# Designing a nanobody against a maltose/galactoside acetyltransferase domain

The target is a maltose/galactoside acetyltransferase domain-containing protein from Cyanophyceae, possibly just one domain of it.

Target sequence: MMEKTEKQKMLAGELYSYEDPELIAENKQAYRILRKYNLTTEEEQDLRYEIITELFGQVGKKVNIVPPFYCDYGKNIYVGENLFINFGCVILDCNTCSYW

Starting nanobody, numbered sequentially along the chain: QVQLQESGGGTVQPGGSLKLSCSAAPEDAEKFRRQGWFRQAPGQEREFVAGISKAVSRTYYADSVKGRFTISRDNAMNAVYLQMNSVKAEDTAVYYCAAITDVGKRFRLEEIDYWGQGTQVTVSS

Co-folded model of the target and the binder:
Amino acid sequence: MMEKTEKQKMLAGELYSYEDPELIAENKQAYRILRKYNLTTEEEQDLRYEIITELFGQVGKKVNIVPPFYCDYGKNIYVGENLFINFGCVILDCNTCSYW
Amino acid sequence: QVQLQESGGGTVQPGGSLKLSCSAAPEDAEKFRRQGWFRQAPGQEREFVAGISKAVSRTYYADSVKGRFTISRDNAMNAVYLQMNSVKAEDTAVYYCAAITDVGKRFRLEEIDYWGQGTQVTVSS
Repeated sequence: MMEKTEKQKMLAGELYSYEDPELIAENKQAYRILRKYNLTTEEEQDLRYEIITELFGQVGKKVNIVPPFYCDYGKNIYVGENLFINFGCVILDCNTCSYW
Repeated sequence: QVQLQESGGGTVQPGGSLKLSCSAAPEDAEKFRRQGWFRQAPGQEREFVAGISKAVSRTYYADSVKGRFTISRDNAMNAVYLQMNSVKAEDTAVYYCAAITDVGKRFRLEEIDYWGQGTQVTVSS
């Protein structure tokens, strides 16, 4: 009963099936969220932050990400405080990604 | 004071289905950032079941219910639903609606801002 899931294998840097139903579902959820994020305007800064708190595994205060932004899952991205990311950033978070 | 109204509990046979609902007054629901369900079986700690975010309808599931339960939200009715399919004996518990108002909080027992009264779900032959 100690078998790793495909998600656990992916985060451990092991061989995994990219077509696993759990990974596909998480990826589709991230893309749906990213579509909403990338349609926000500069007047919607509070909404942008709220969406990022739902997308990322962890996000600190004063985090500003200028759309468009893209990632595979979002939940594997961990950011600290006072982070600025300019437009067009892509983070392929098939492993844990930490930014300060 | 925020009031969460739960409904839909009852007795269901193993393998069957049940749908739980949780609603709140519109002015209370405006505060919610995340809503969800926890459950507590006798002698056990209250545990997370499923959650959904308001801003992007992101869903979260405990491993024990993935693939069997589905959480959804109805903006017009200010309601959150838990569709329970393929229920098992271990799903027997009191199910509590939960709400979070702070964007920084997650579905942890100590971070839930508001609870419903609970509704009993019993899985039996």

All structures and binding effects here are computed predictions, which only experiments could confirm.

## CDR2 and the target's helices

Step 1. What does A55V/S57G/R58G do to the starting design, our initial parent sequence? In the binder's CDR2, Ala55 rests against target Glu50, and Ser57 makes a backbone hydrogen bond to target Arg32. Binder Arg58 hydrogen-bonds to target Gln29 and the Tyr73 backbone, and lies against Ile33, Glu54 and the similarly charged Lys75.

Result: Predicted binding is unchanged, and the parent sequence stays. Binder Val55 still touches target Glu50, Gly57 only grazes target Lys36, and Gly58 makes a backbone hydrogen bond to target Glu54. Arginine's many contacts may be worth less than they appear, though gains and losses could be cancelling.

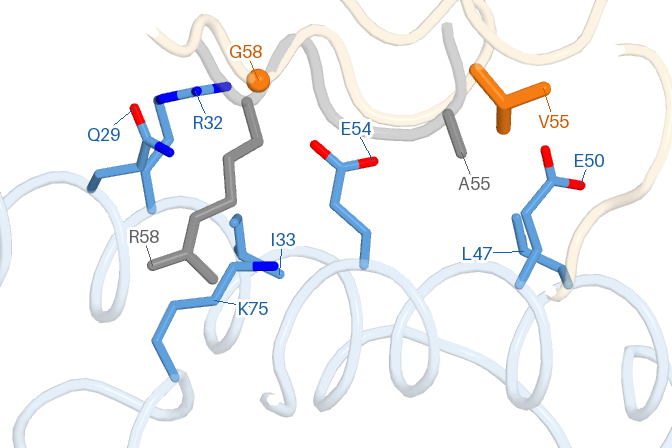
R58G and A55V near target Gln29, Glu50, Glu54 and Lys75, with old side chains gray, new ones orange and target residues blue. The close-ups each come from a single predicted structure, whose polar contacts are dashed; the discussion ignores those that don't recur across predictions.

Step 2. Binder Tyr60, also in CDR2, hydrogen-bonds to target Glu54 and leans on Lys75. What happens when Y60F removes its hydroxyl?

Result: The change is predicted to be tolerated but is not kept. The ring still meets target Lys75, and the lost hydrogen bond seems dispensable.

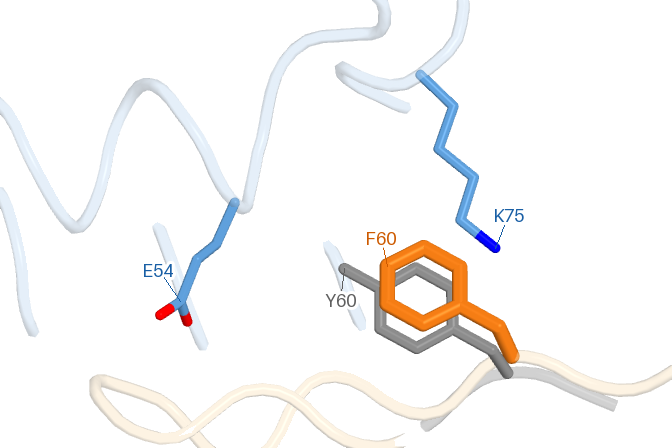
Y60F beside target Glu54 and Lys75.

Step 3. Binder Ser53 in CDR2 sits against target Glu54. How does the larger, nonpolar side chain of S53L fare?

Result: Predicted affinity decreases, so serine stays. No reliable binding pose emerges, leaving the cause uncertain, but leucine may crowd the glutamate.

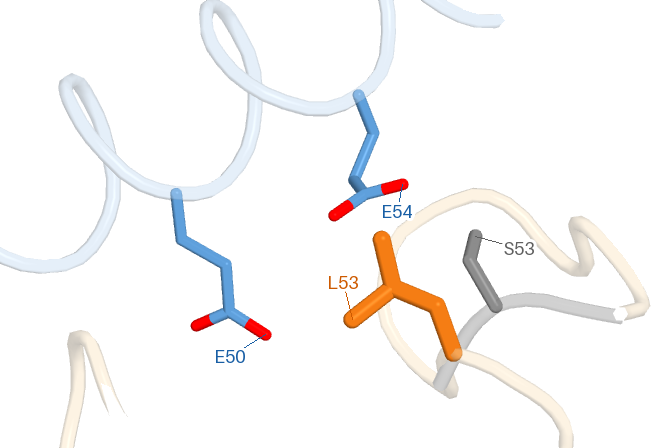
S53L beside target Glu50 and Glu54.

## CDR1 and its CDR2 neighbours

Step 4. In CDR1, binder Arg34 lies against target Glu54 and forms a salt bridge with it. What follows from R34V?

Result: The change is predicted to be damaging and is dropped. The binder has no dependable placement, plausibly because valine has neither the reach nor the polar groups to engage this acidic surface.

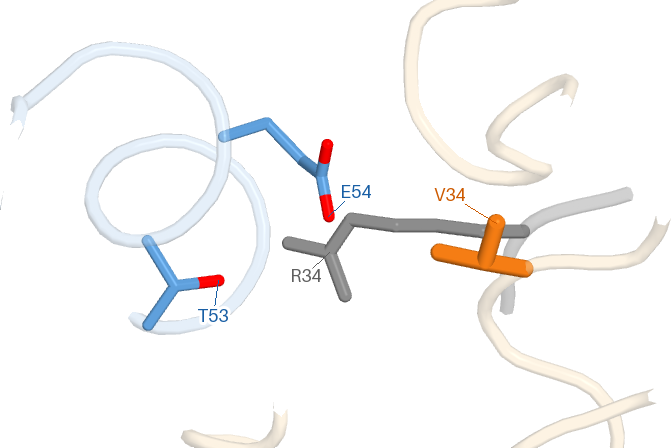
R34V near target Thr53 and Glu54.

Step 5. Binder Arg33 forms a salt bridge with target Glu50, which binder Ala55 also touches, while binder Arg58 spans target Gln29, Ile33, Glu54 and Lys75. What does R33Q/A55F/R58S do?

Result: Predicted binding is reduced, and the parent sequence stands. The complex cannot be modelled with confidence. The missing salt bridge and the bulky phenylalanine are both suspects, but the changes cannot be judged separately.

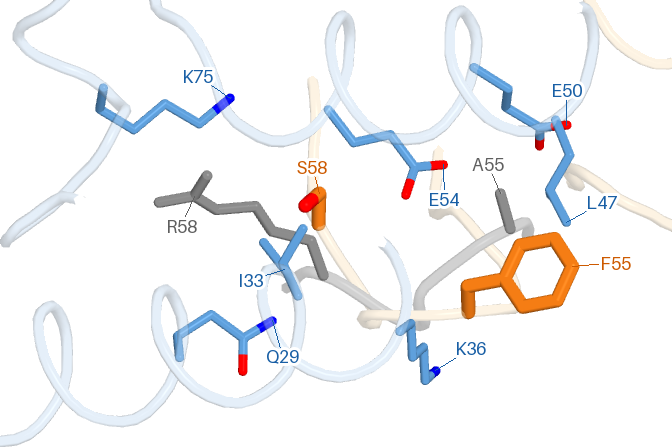
R58S and A55F among target Gln29, Ile33, Leu47, Glu50, Glu54 and Lys75.

Step 6. What about R33I/R34S/A55K? It replaces the binder arginines paired with target Glu50 and Glu54, and puts a positive charge where binder Ala55 meets Glu50.

Result: The modelled interface deteriorates, and the variant is discarded. Its pose is uncertain. One lysine probably cannot substitute for two well-placed arginines, and it may itself fit poorly.

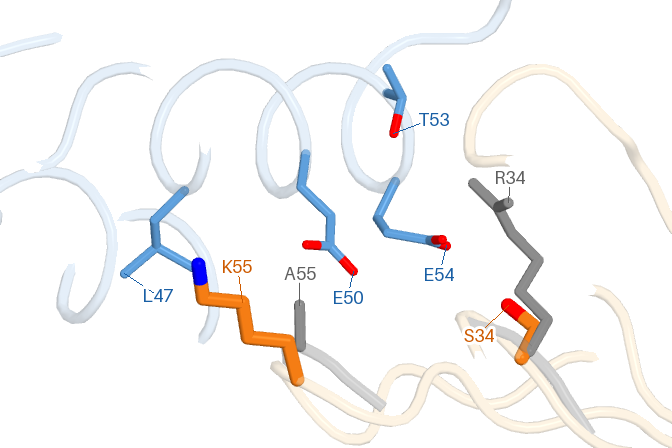
A55K and R34S, laid onto the parent sequence's pose, near target Leu47, Glu50, Thr53 and Glu54.

## Side chains in CDR2 and CDR3

Step 7. Binder Ser57 has a backbone hydrogen bond to target Arg32. How does a negative charge there, S57E, affect binding?

Result: Predicted binding is unchanged, and serine remains. Binder Glu57 only brushes target Gln29 and Arg32, forming no salt bridge. Opposite charges can be neighbours without pairing.

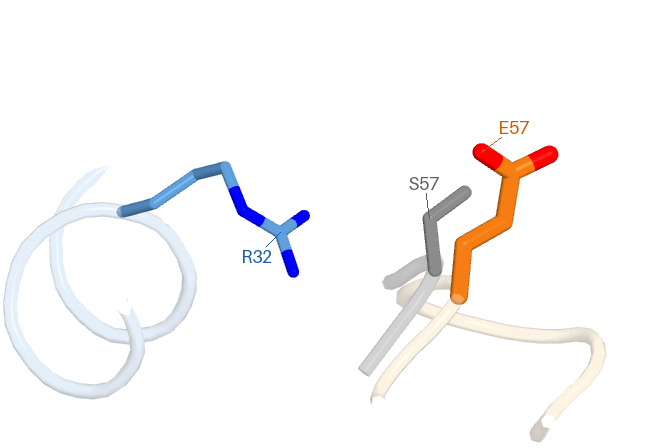
S57E beside target Arg32.

Step 8. In CDR3, binder Arg106 hydrogen-bonds to the backbone of target Thr53. What does R106Y do?

Result: The swap is predicted to be tolerated, though it is not adopted. Tyrosine makes a bond to the same backbone, suggesting that a long hydrogen-bonding side chain serves here without a charge.

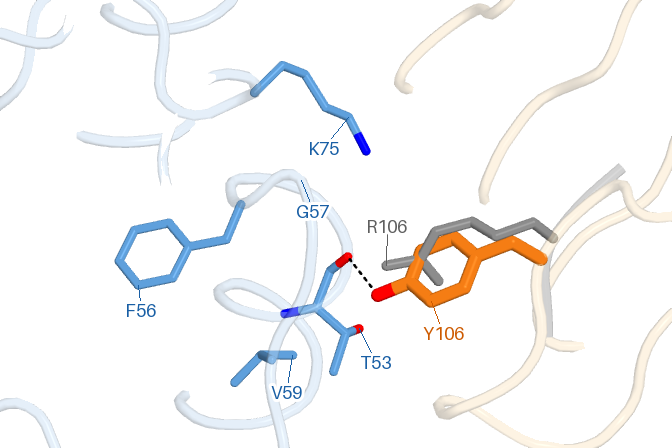
R106Y near target Thr53, Phe56, Gly57 and Val59.

Step 9. Binder Arg58 reaches target Gln29, Ile33, Glu54, Tyr73 and Lys75. What happens with R58P?

Result: Predicted affinity decreases, and proline is rejected. No convincing pose is found. Since glycine was tolerated here in step 1, the likely problem is the backbone: proline restricts its shape and has no amide hydrogen to donate.

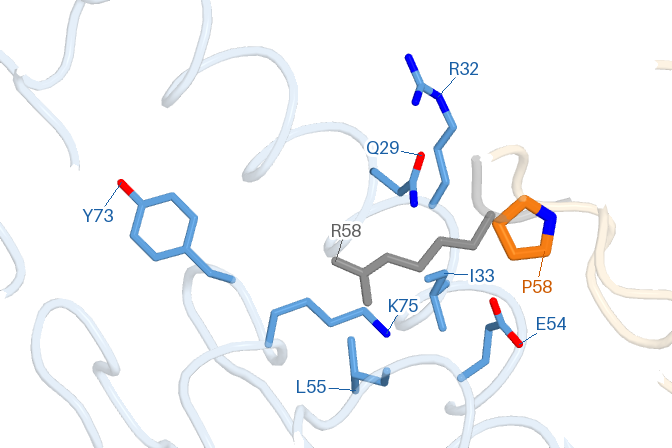
R58P among target Gln29, Ile33, Glu54, Tyr73 and Lys75.

Step 10. What does S57R do, placing a positive charge where binder Ser57 makes its backbone bond to target Arg32?

Result: The change is predicted to be advantageous and enters the parent sequence. Binder Arg57 itself hardly contacts target Arg32 and Glu54, so its own contacts do not explain the gain. The binder may settle differently: its Thr59 gains a backbone bond to target Gln29, its Val103 meets target Thr53, and its Arg106 bonds to the backbone of target Gly57.

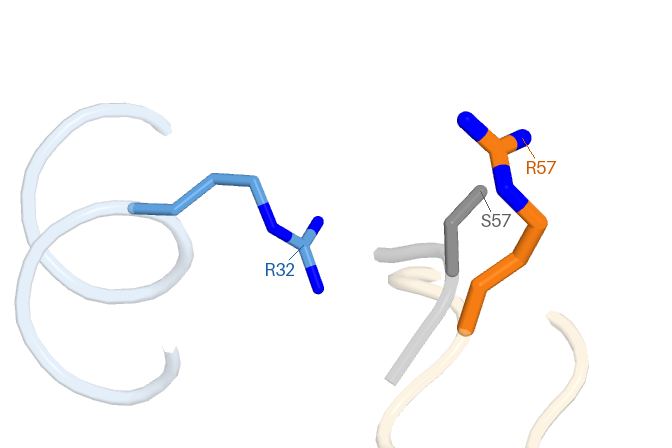
S57R beside target Arg32.

## The loop around target Glu54

Step 11. Binder Ser53 and Tyr60 now both hydrogen-bond to target Glu54, and Tyr60 also touches target Lys75. Binder Ala55 rests on target Glu50, with backbone bonds to Lys36 and Glu54. How does S53G/A55V/Y60W fare?

Result: The modelled interface improves, and all three changes are carried forward. In the binder, Gly53 scarcely touches the target, Val55 keeps alanine's contacts, and Trp60 lies against target Glu54. Binder Lys54, Arg57 and Arg58 all gain backbone hydrogen bonds to that glutamate. The loop seems to close around it, although no single change can be credited.

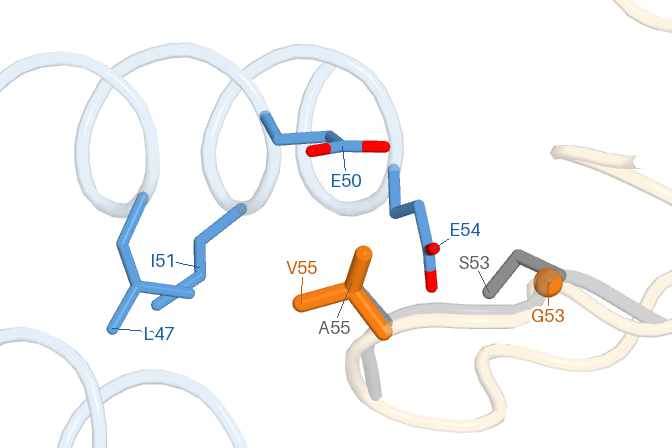
A55V and S53G near target Leu47, Glu50, Ile51 and Glu54.

Step 12. Binder Arg58 now has a backbone bond to target Glu54, touches Gln29, Ile33, Leu55 and Tyr73, and remains close to the positive Lys75. What does trimming it with R58A do?

Result: Predicted affinity increases, and alanine joins the parent sequence. Binder Ala58 keeps the backbone bond and nestles against target Glu54, while binder Val55 gains contact with target Leu47, Ile51 and Glu54. Shedding bulk and charge repulsion probably lets the loop sit more snugly, outweighing the contacts lost.

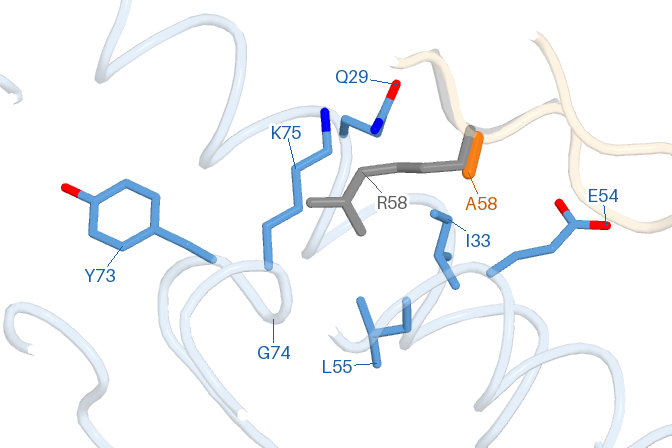
R58A among target Gln29, Ile33, Glu54, Leu55 and Lys75.

Step 13. Binder Gly53 grazes target Glu54, Ala58 bonds to it through the backbone, and Val55 touches it along with target Leu47, Glu50 and Ile51. What happens when G53S/V55A/A58R restores the starting residues?

Result: Predicted binding is greatly reduced, so the parent sequence is retained. Serine and arginine recover their old contacts, but binder Ala55 misses target Leu47 and Ile51. Binder Lys54 and Arg57 lose their backbone bonds to target Glu54, and Trp60 loses contact with it. The backbone grip appears to be worth more than the restored side-chain bonds.

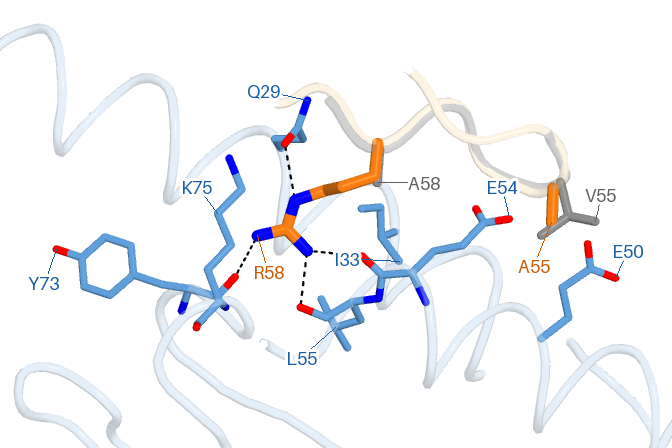
A58R and V55A near target Gln29, Glu50, Glu54 and Lys75.

## Across the three loops

Step 14. Binder Glu30 in CDR1 has no lasting contact with the target. What does shortening it with E30D do?

Result: Predicted binding is unchanged, and the change is set aside. Aspartate keeps the charge and likewise makes no steady contact, which probably explains the indifference.

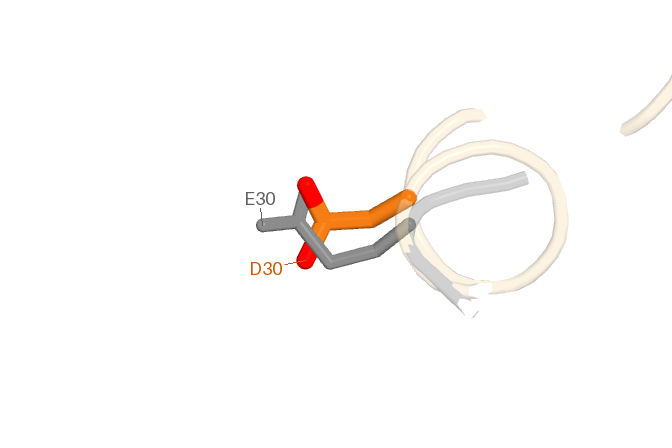
E30D, with no target residue close enough to be drawn.

Step 15. Binder Arg57 now makes backbone hydrogen bonds to target Arg32 and Glu54. What follows from R57N?

Result: Asparagine is predicted to be tolerated, and the parent sequence keeps arginine. Both backbone bonds persist, so a positive charge seems unnecessary here. Binder Val55 loses its packing against target Leu47, Ile51 and Glu54, which suggests that those contacts alone are not decisive.

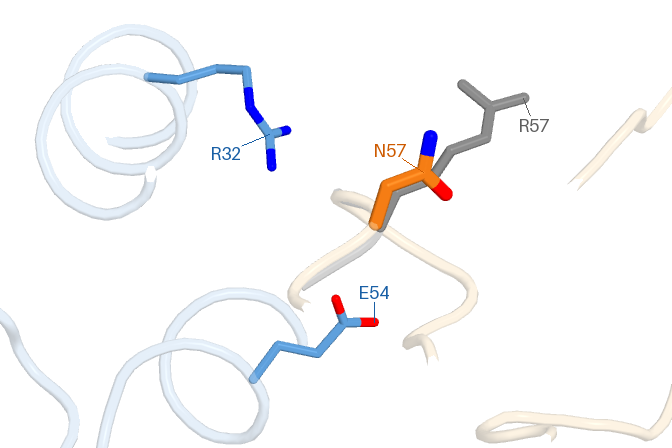
R57N beside target Arg32 and Glu54.

Step 16. Binder Asp28 and Glu30 in CDR1 and Gly104 in CDR3 all lack steady contact with the target. What does D28Y/E30D/G104Q do?

Result: Predicted binding is improved, and all three changes enter the parent sequence. Binder Gln104 hydrogen-bonds to the backbone of target Val59 and lies against Lys61, while Tyr28 and Asp30 make no lasting contact. This added reach into a target loop is the likeliest reason, but G104Q is not tested alone.

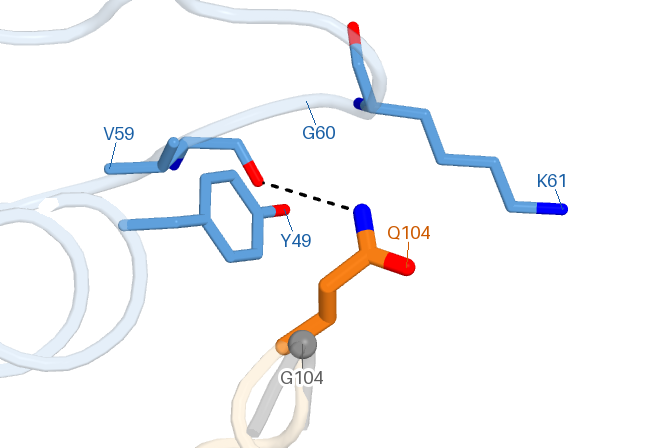
G104Q near target Tyr49, Val59, Gly60 and Lys61.

Step 17. Binder Arg34 now hydrogen-bonds to target Thr53. Binder Arg57 and Ala58 make backbone bonds to target Glu54, and Arg57 another to Arg32. How does R34Y/R57D/A58H fare?

Result: The modelled interface deteriorates sharply, and none of the changes is kept. There is no trustworthy pose to inspect. Losing binder Arg34, placing an acid near target Glu54 and enlarging binder position 58 could each contribute.

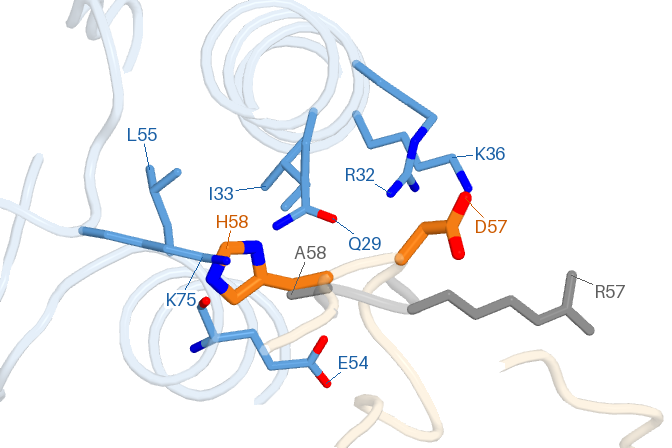
A58H and R57D, laid onto the parent sequence's pose, near target Gln29, Arg32, Glu54 and Lys75.

Step 18. Binder Val56 in CDR2 sits among target Ile33, Lys36, Ile51 and Glu54, with backbone bonds to Arg32 and Glu54. What does one extra carbon, V56L, do?

Result: The change is predicted to be highly damaging, and valine stays. The binder can no longer be placed reliably. Leucine is longer and branches farther from the backbone, so it probably overfills a tight pocket.

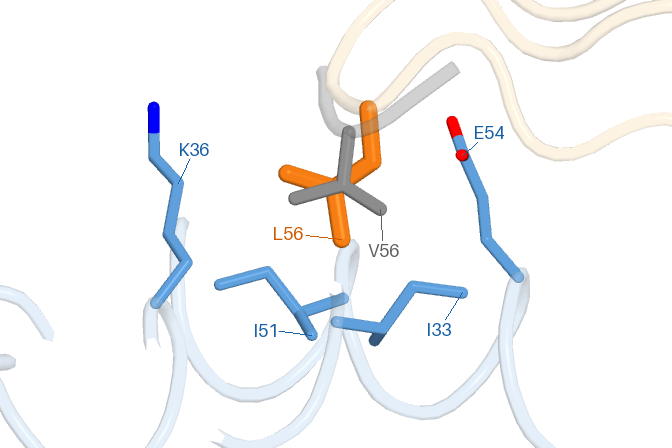
V56L among target Ile33, Lys36, Ile51 and Glu54.

Step 19. Binder Gly53 makes only faint contact with target Glu54. What happens when G53Q adds a polar side chain?

Result: Predicted affinity decreases steeply, and glycine is retained. Binder Gln53 hydrogen-bonds to target Glu50 and presses on Glu54, but the pose shifts. Binder Arg34 trades its bonds with target Thr53 for a salt bridge to Glu54, and binder Lys54 loses its backbone bond to that glutamate. As with leucine in step 3, a larger side chain seems to intrude on space the loop needs.

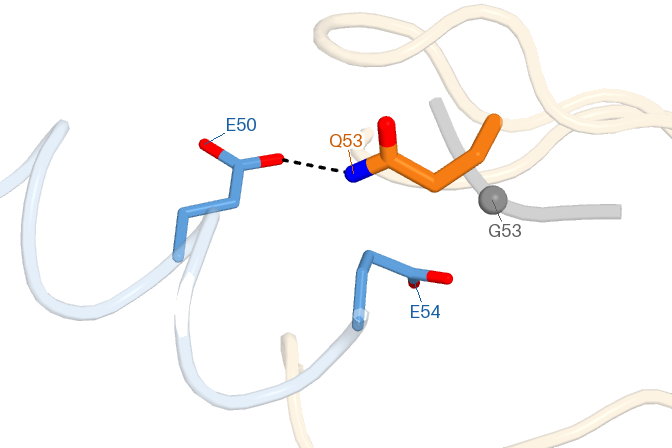
G53Q beside target Glu50 and Glu54.

## What this target wants

The best design is the one from step 16, carrying D28Y/E30D/S53G/A55V/S57R/R58A/Y60W/G104Q. Its modelled interface is confident, and its predicted binding is much improved over the start.

Final sequence: QVQLQESGGGTVQPGGSLKLSCSAAPEYADKFRRQGWFRQAPGQEREFVAGIGKVVRATWYADSVKGRFTISRDNAMNAVYLQMNSVKAEDTAVYYCAAITDVQKRFRLEEIDYWGQGTQVTVSS

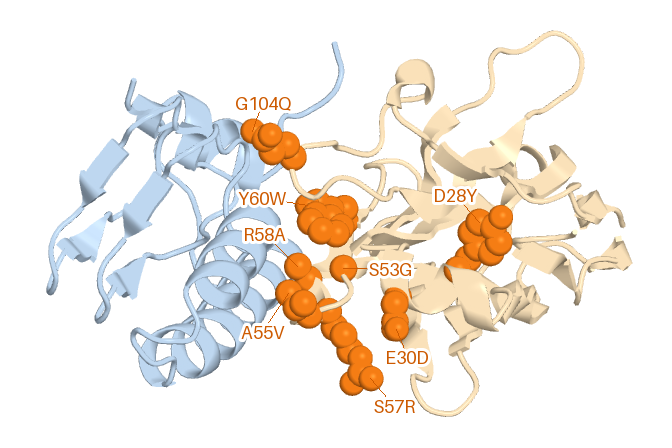
The whole final complex, with the target pale blue, the binder pale orange and the side chains that differ from the start as orange spheres.

Above all, the predictions favor a CDR2 loop that holds target Glu54 through backbone hydrogen bonds from binder positions 54 to 58. That arrangement goes with small residues at binder positions 53 and 58, here glycine and alanine, and with valine at 56, fitted among target Ile33, Lys36 and Ile51. Binder Val55 and Trp60 add packing, though neither is tested alone. Binder position 57 accepts asparagine as well as arginine.

Around this core, the predictions favor keeping binder Arg34 by target Thr53 and, less certainly, binder Arg33 opposite target Glu50. In CDR3, long hydrogen-bonding side chains at 104 and 106 suit the target's backbone from Thr53 to Val59. Binder Thr59 also bonds to target Gln29, and framework Lys66 pairs with target Glu22 and Glu26, but neither is varied.

The predictions disfavor larger side chains at binder position 53, leucine at 56, valine at 34, proline at 58, and arginine at 58 beside target Lys75. An added side-chain contact is unlikely to pay if it disturbs the loop's hold on target Glu54.